The target is a globin domain-containing protein from Verrucomicrobiales.

Target sequence: MMTPQQVHLIRKSFAELASHDHVAALVFYRRLFEIEPALRPLFKTDIEVQAHKLLEMLGILIAMVERPAGLDVELRAMGARHRDYGVTDAHYGMVGEALLAMLAEVLDKRFTPEVRAAWTALYHTVETKMKKGASDAEKAEAAATKV

Starting binder sequence: SKAEELKKLIKEFFEKLDKFHDKGEFNYENIKKLEKMFDKIKKVVKEIVEKYKGDEEKEELISDALFALLRAKMALFFYVIIYAANN

Predicted complex (target, then binder):
Amino acid sequence: MMTPQQVHLIRKSFAELASHDHVAALVFYRRLFEIEPALRPLFKTDIEVQAHKLLEMLGILIAMVERPAGLDVELRAMGARHRDYGVTDAHYGMVGEALLAMLAEVLDKRFTPEVRAAWTALYHTVETKMKKGASDAEKAEAAATKV
Amino acid sequence: SKAEELKKLIKEFFEKLDKFHDKGEFNYENIKKLEKMFDKIKKVVKEIVEKYKGDEEKEELISDALFALLRAKMALFFYVIIYAANN
Repeated sequence: MMTPQQVHLIRKSFAELASHDHVAALVFYRRLFEIEPALRPLFKTDIEVQAHKLLEMLGILIAMVERPAGLDVELRAMGARHRDYGVTDAHYGMVGEALLAMLAEVLDKRFTPEVRAAWTALYHTVETKMKKGASDAEKAEAAATKV
Repeated sequence: SKAEELKKLIKEFFEKLDKFHDKGEFNYENIKKLEKMFDKIKKVVKEIVEKYKGDEEKEELISDALFALLRAKMALFFYVIIYAANN
């Protein structure tokens, strides 16, 4: 669980990131494509338009982190659903790496070790809960197939 | 009510997304359809949050609406990632 100071650091750095929202989104997808080069030839103008939506997702997520009741259950349910859609551990890894790389590039000197640790904790919490939800769903399916 | 409208929109969104996934129809046109449905969801959620902000008796309603918005947004985000990975 994130500390109140970590939530504060995320809120402040996110506000700064949002003032560069177009650039931040483009950097995220470029870093993602650097991690997974197979995606680069598929980058289109329509994908660039979708890039602006990244910060919207982060903003919603940050708002829900400030409302901790039910977050664990919801993240686990999302993980289970995304497993069914084909989201893998590799996809979570690529997204997390691209997110941190984008933050480092856009925030530059303001991406202090404390800010980095806060964002790492946020992403790790989300990823861990979603993976847990996927794993629990797989186990429940295996148990349901007995007899 | 706005809560019932939201439940209906969320159901329609995930039914559409499930059908696109089941048919292997990960393409730009379907992303645009899902985004249009998401914009309706976002509008209803904003209305719920604005109407009931500061009302302690409605805090659960606000939380449910925000979680519904997050579910839809996360699904759309990863749909785009999978689309890019497959094309």

All structures and binding effects described here come from computation rather than experiment.

## Trial 1: F38L

Binder F38, on helix 2, rests against target E56. Replacing it with leucine brings a large predicted gain, and this variant becomes the reference. L38 has no stable partner, but binder I31, I81 and A84 now meet target L42, H91 and A38, respectively, while binder K73 loses some packing. Removing the bulky ring may let the helices settle more closely against the target.

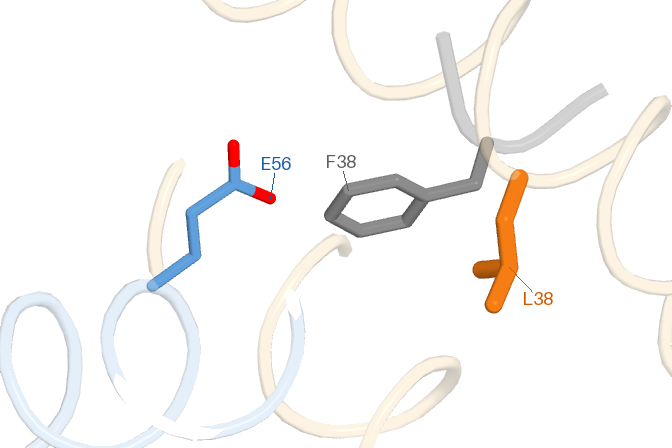
F38L beside target E56, with the old side chain gray, the new one orange and the target residue blue. Dashes in these pictures mark polar contacts in a single prediction; a bond that most other predictions lack is treated as absent in the text.

## Trial 2: K73L

On helix 3, binder K73 forms a salt bridge with target E56 and touches M57 and I60. Leucine yields a predicted gain and is carried forward. L73 lies against target K53, E56 and M57, and binder L70 shifts from target L61 to M57. A nonpolar side chain probably suits this partly hydrophobic spot well enough to outweigh the lost salt bridge.

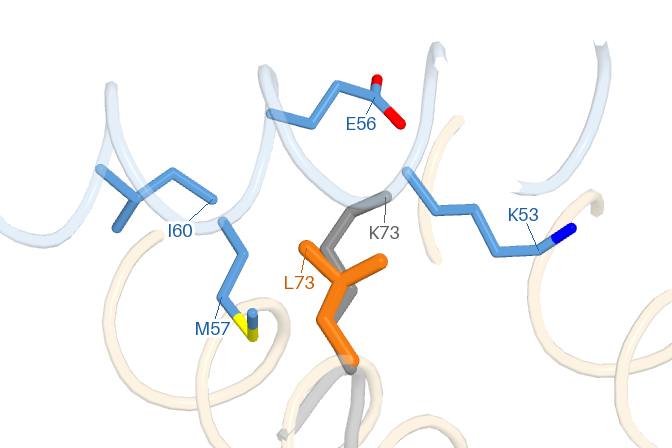
K73L with target K53, E56, M57 and I60.

## Trial 3: Y28N

Binder Y28, on helix 2, hydrogen-bonds to target T45 and D46. Predicted binding is about the same with asparagine, so the reference stands. N28 only grazes target K44, suggesting that the tyrosine's hydrogen bonds contribute little.

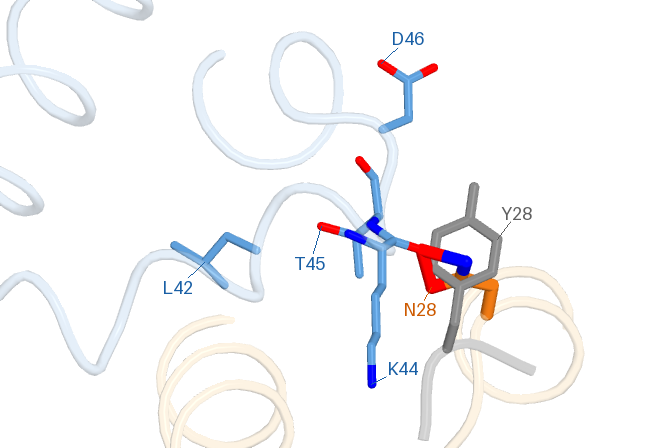
Y28N with target L42, K44, T45 and D46.

## Trial 4: E35N/S63V

Binder E35 hydrogen-bonds to target Q50 and touches K53, but sits near the like-charged D46; binder S63 contacts target R67. The pair produces a predicted gain and enters the reference. N35 hydrogen-bonds to target K53, and V63 stays against target R67. Relief of charge repulsion or better nonpolar packing could be responsible, but neither mutation is tested alone.

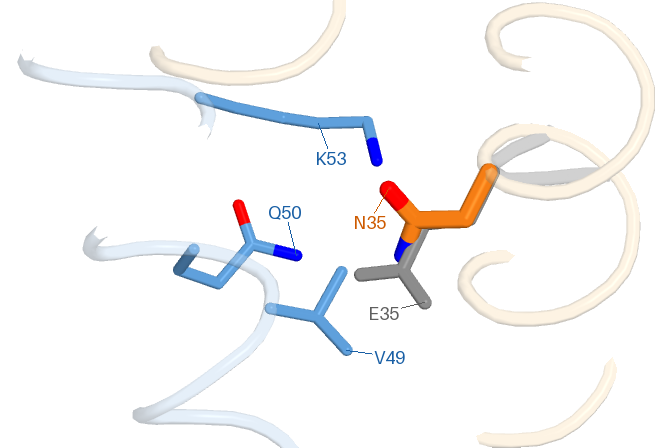
E35N with target V49, Q50 and K53.

## Trial 5: K42S/Y79A/I82A

Binder K42 makes a salt bridge with target E56, binder Y79 has no lasting contact, and binder I82 touches target Y85, G86 and V87. The result is a predicted gain, and all three mutations are kept. S42 hydrogen-bonds to target E56, A79 meets target Y85, and A82 retains target V87. Binder Y28 and I31 also reach target F43, so the smaller side chains may together allow a closer fit.

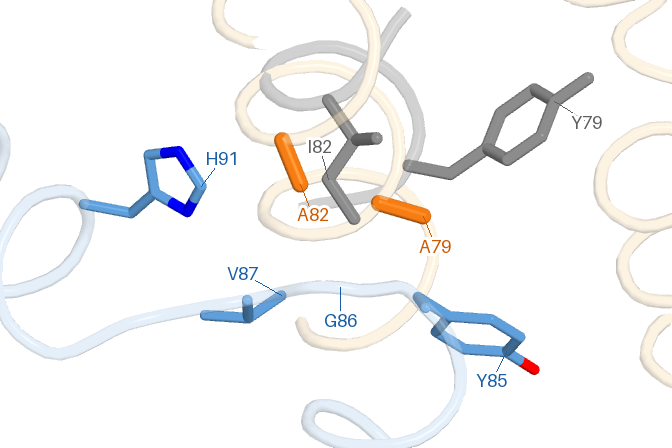
I82A and Y79A with target Y85, G86, V87 and H91.

## Trial 6: F67W/M74Y/F77W

Along helix 3, binder F67 contacts target M64, G70, L71 and E74, and binder M74 contacts target M57, M78 and M130. Binder F77 occupies a pocket formed by target F28, Y29, L54, M57 and V95. Enlarging all three causes a predicted loss, and the reference is retained. W67 reaches target L75 and M78, and W77 hydrogen-bonds to target Y29, but Y74 loses target M130. One or more of these rings may be too bulky.

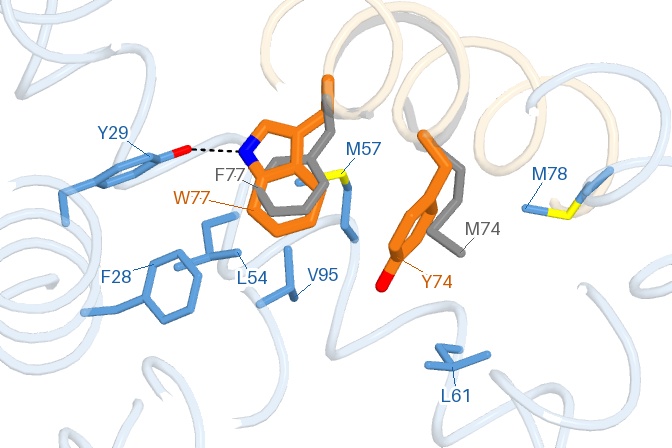
F77W and M74Y with target F28, Y29, L54, M57, L61, M78 and V95.

## Trial 7: L66V/F77L

Binder L66 lies against target I60 and M64, while binder F77 fills its hydrophobic pocket. A predicted loss follows, and neither mutation is kept. V66 holds only target I60, and L77 only target M57. The smaller side chains probably leave gaps, although their separate effects are unknown.

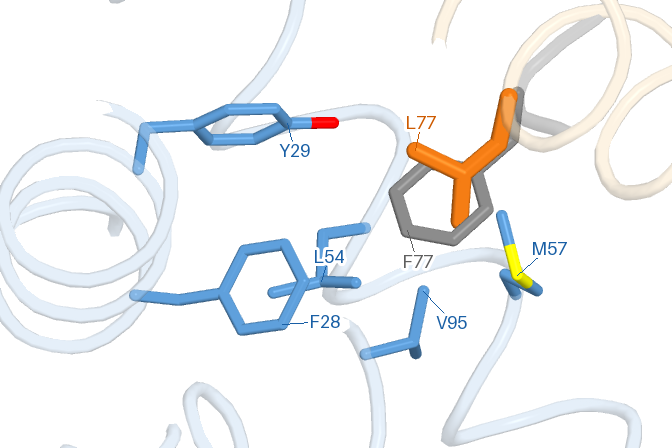
F77L with target F28, Y29, L54, M57 and V95.

## Trial 8: A85L

Near the end of helix 3, binder A85 brushes target E36 and H91. Leucine makes no appreciable predicted difference and is not adopted. L85 contacts target E36, L39, H91 and M94, while binder Y28 slips off target L42, F43 and K44. These changes may offset each other.

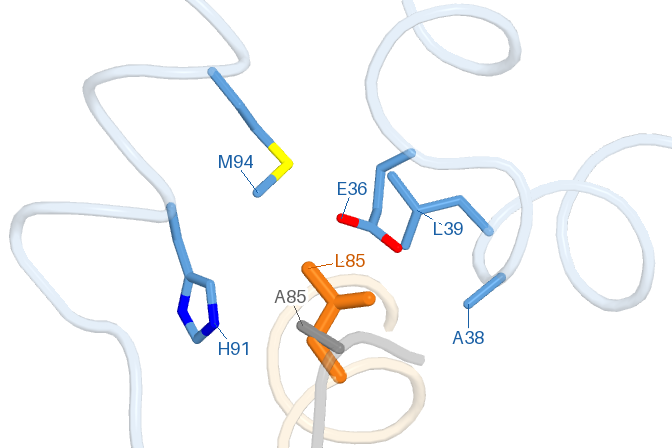
A85L with target E36, A38, L39, H91 and M94.

## Trial 9: I31Y/V80A

Binder I31 touches target L42 and F43, and binder V80 also touches that phenylalanine. The prediction is essentially unchanged, leaving the reference in place. Y31 keeps target L42 and hydrogen-bonds to Q50, while A80 still reaches target F43. This patch seems to accept more than one packing arrangement.

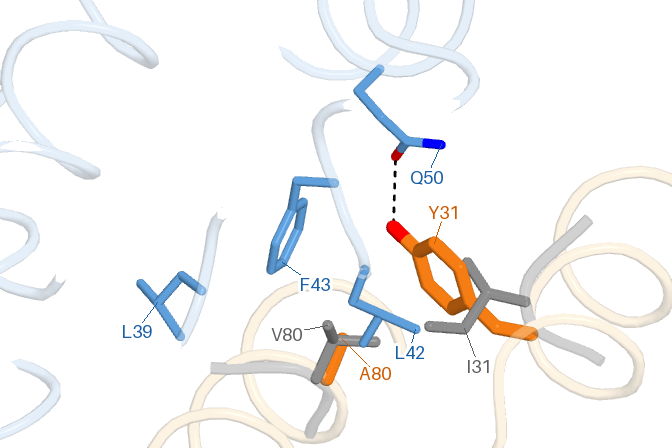
I31Y and V80A with target L39, L42, F43 and Q50.

## Trial 10: A75G

Binder A75 makes only glancing contact with target R81, H82 and Y85. Glycine is predicted to be neutral, and alanine stays. G75 remains just within reach of target H82 and Y85, so the methyl group appears to add little.

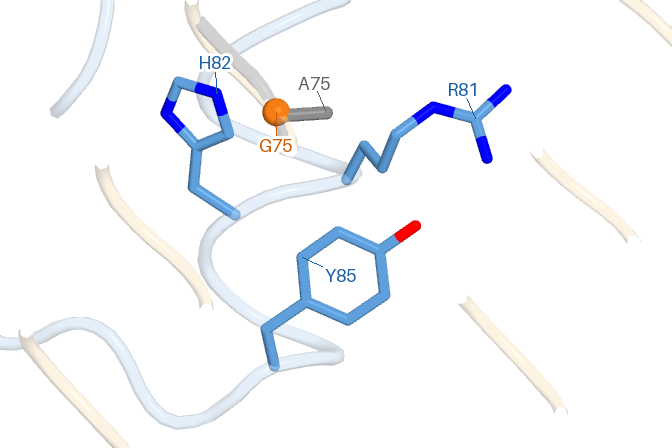
A75G with target R81, H82 and Y85.

## Trial 11: A79I

Binder A79 sits against target Y85. With isoleucine there is neither a predicted gain nor a loss, and the reference holds. I79 meets the same tyrosine, and binder A82 picks up target H91. There is apparently room for a branched side chain, but little to gain from it.

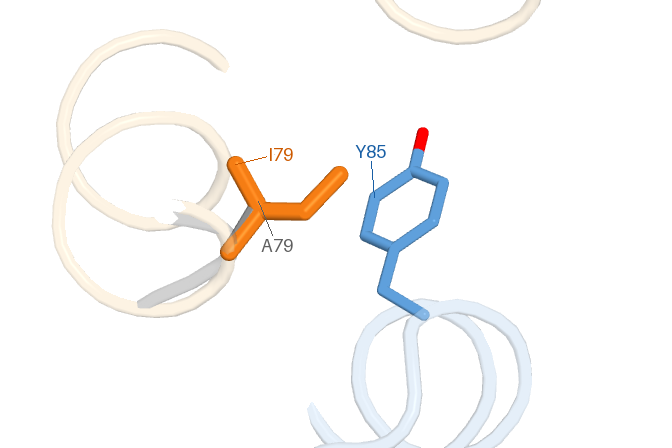
A79I with target Y85.

## Trial 12: F78R

Binder F78 is surrounded by target H82, V87, Y92, V95 and M130. Arginine leads to a predicted loss and is set aside. R78 hydrogen-bonds to target Y92 and keeps V87 and M130, but loses H82 and V95. The hydrogen bond probably cannot repay the cost of placing a charge in a largely nonpolar pocket.

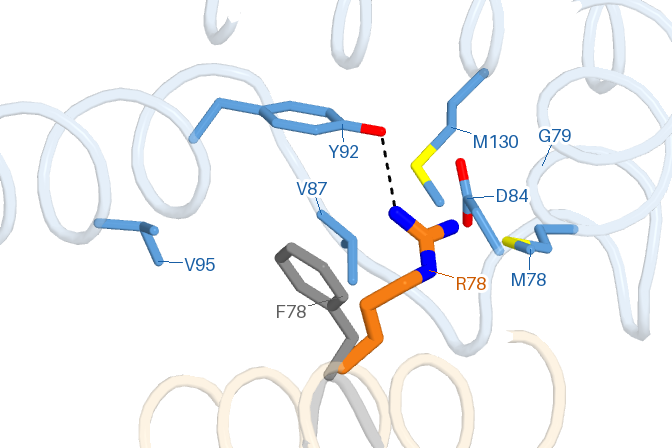
F78R with target M78, G79, D84, V87, Y92, V95 and M130.

## Trial 13: R71F/F77I

Binder R71 forms a salt bridge with target E74 and touches M78; binder F77 sits in the pocket around target F28 and M57. This variant shows a predicted loss and is dropped. F71 contacts target A77, M78 and R81, while I77 reaches only target Y29. Either the missing salt bridge or the underfilled pocket could explain the result.

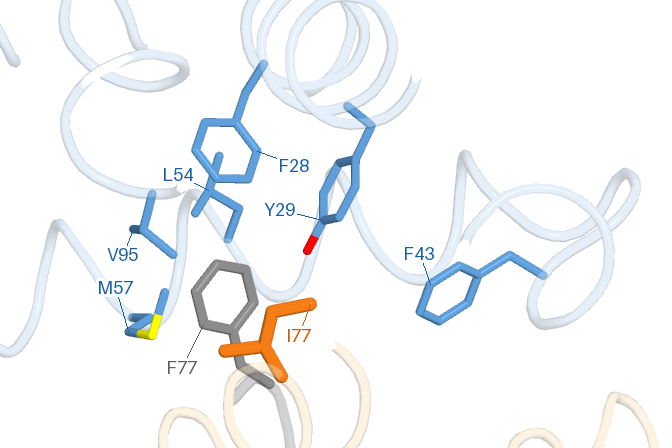
F77I with target F28, Y29, F43, L54, M57 and V95.

## Trial 14: K32R/L38Q

Binder K32 lightly touches target D46, and binder L38 leans on target K53. Predicted binding holds level, so the reference is unchanged. R32 remains at the margin of target D46, and Q38 hydrogen-bonds to target K53. A polar contact may substitute for the leucine's packing.

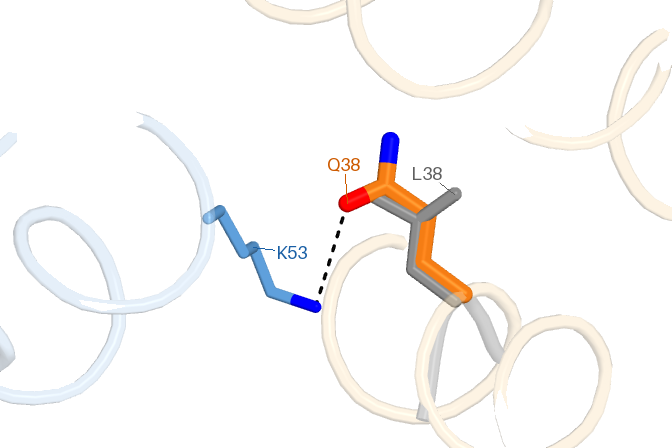
L38Q with target K53.

## Trial 15: A75Y

Binder A75 lies at the fringe of target R81, H82 and Y85. Tyrosine incurs a predicted loss and is not kept. Y75 hydrogen-bonds to the backbone of target A77 and contacts M78, R81 and H82, but binder F14 and V63 lose target R81 and M64, respectively. Since glycine is tolerated here, the likely problem is bulk that disturbs the fit elsewhere.

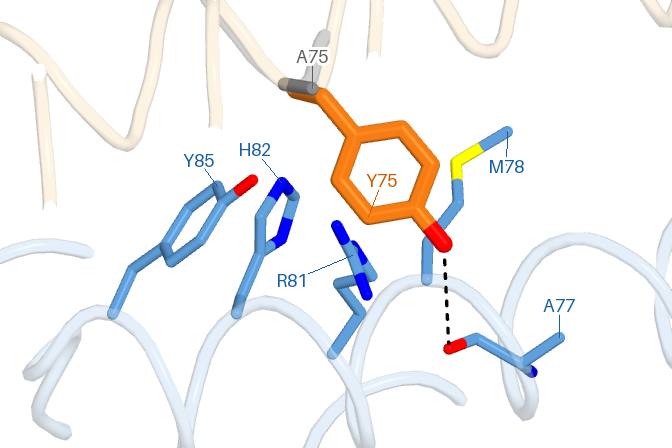
A75Y with target A77, M78, R81, H82 and Y85.

## Trial 16: K46N

Binder K46, on helix 2, scarcely reaches target E56. Asparagine leaves the prediction much as it was, and lysine is retained. N46 has no persistent target contact, consistent with a peripheral position.

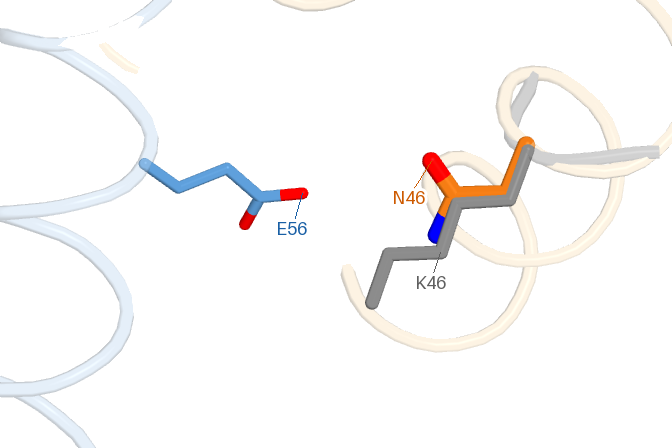
K46N with target E56.

## Trial 17: E59T/V80L/A85K

Binder E59 forms a salt bridge with target R67, binder V80 contacts target F43, and binder A85 skims target E36 and H91. No net change is predicted, and the reference stays. T59 nearly loses target R67, L80 keeps target F43, and K85 forms a salt bridge with target E36. The new charge pair may balance the lost one, or both may matter little.

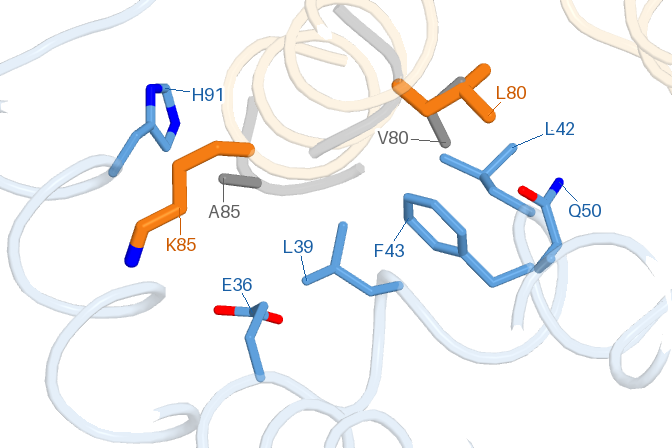
V80L and A85K with target E36, L39, L42, F43, Q50 and H91.

## Trial 18: Y28R/E59L

Binder Y28 lies along target L42, F43 and K44 and hydrogen-bonds to D46, while binder E59 pairs with target R67. The predicted effect is negligible, and neither mutation is adopted. R28 touches target T45 and hydrogen-bonds to the backbone of P41; L59 only grazes target R67. Both positions again appear tolerant.

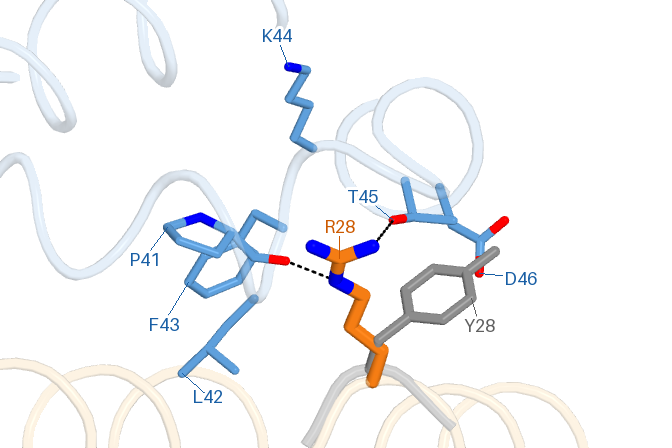
Y28R with target P41, L42, F43, K44, T45 and D46.

## Trial 19: F14D

On helix 1, binder F14 rests on target R81. Aspartate gives about the same predicted binding, so the reference remains. D14 forms a salt bridge with that arginine, which plausibly compensates for the ring's packing.

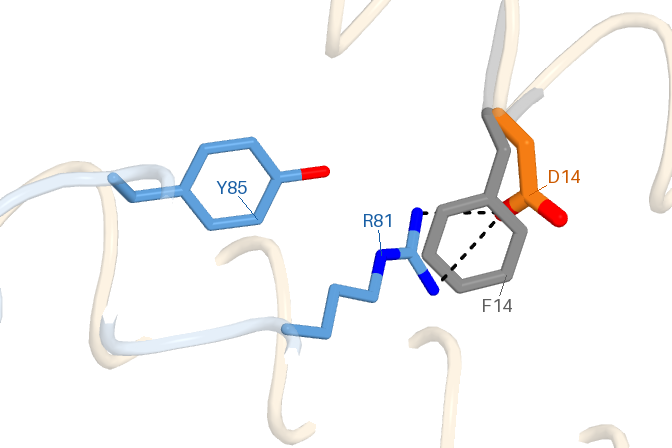
F14D with target R81 and Y85.

## Overall design and target preferences

The best design is the trial 5 variant, E35N/F38L/K42S/S63V/K73L/Y79A/I82A. It shows a large predicted gain over the start, and its interface is modelled with confidence.

Final binder sequence: SKAEELKKLIKEFFEKLDKFHDKGEFNYENIKKLNKMLDKISKVVKEIVEKYKGDEEKEELIVDALFALLRALMALFFAVIAYAANN

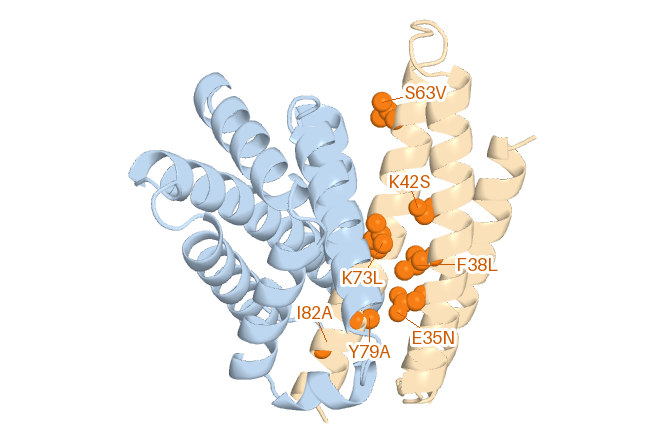
The final complex, with the target pale blue, the binder pale orange and side chains that differ from the start as orange spheres.

The predictions favor a hydrophobic face on binder helix 3, centered on F77 in the target's F28, Y29, L54, M57 and V95 pocket and F78 among target H82, V87, Y92, V95 and M130. Binder L66, F67, L70 and M74 extend this face, leucine is preferred to lysine at 73, and binder R71 pairs with target E74. Arginine at binder position 78 is disfavored, and position 75 is best kept small. Every variant replacing F77 shows a predicted loss, though each also carries other mutations.

On binder helix 2, the predictions favor leucine over phenylalanine at 38, with glutamine apparently tolerated. They also favor binder N35 with V63, and the small residues S42, A79 and A82, each supported only as a group. Binder positions 14, 28, 31, 32, 46, 59, 80 and 85 accept the substitutions tried, but new contacts there bring no predicted gain.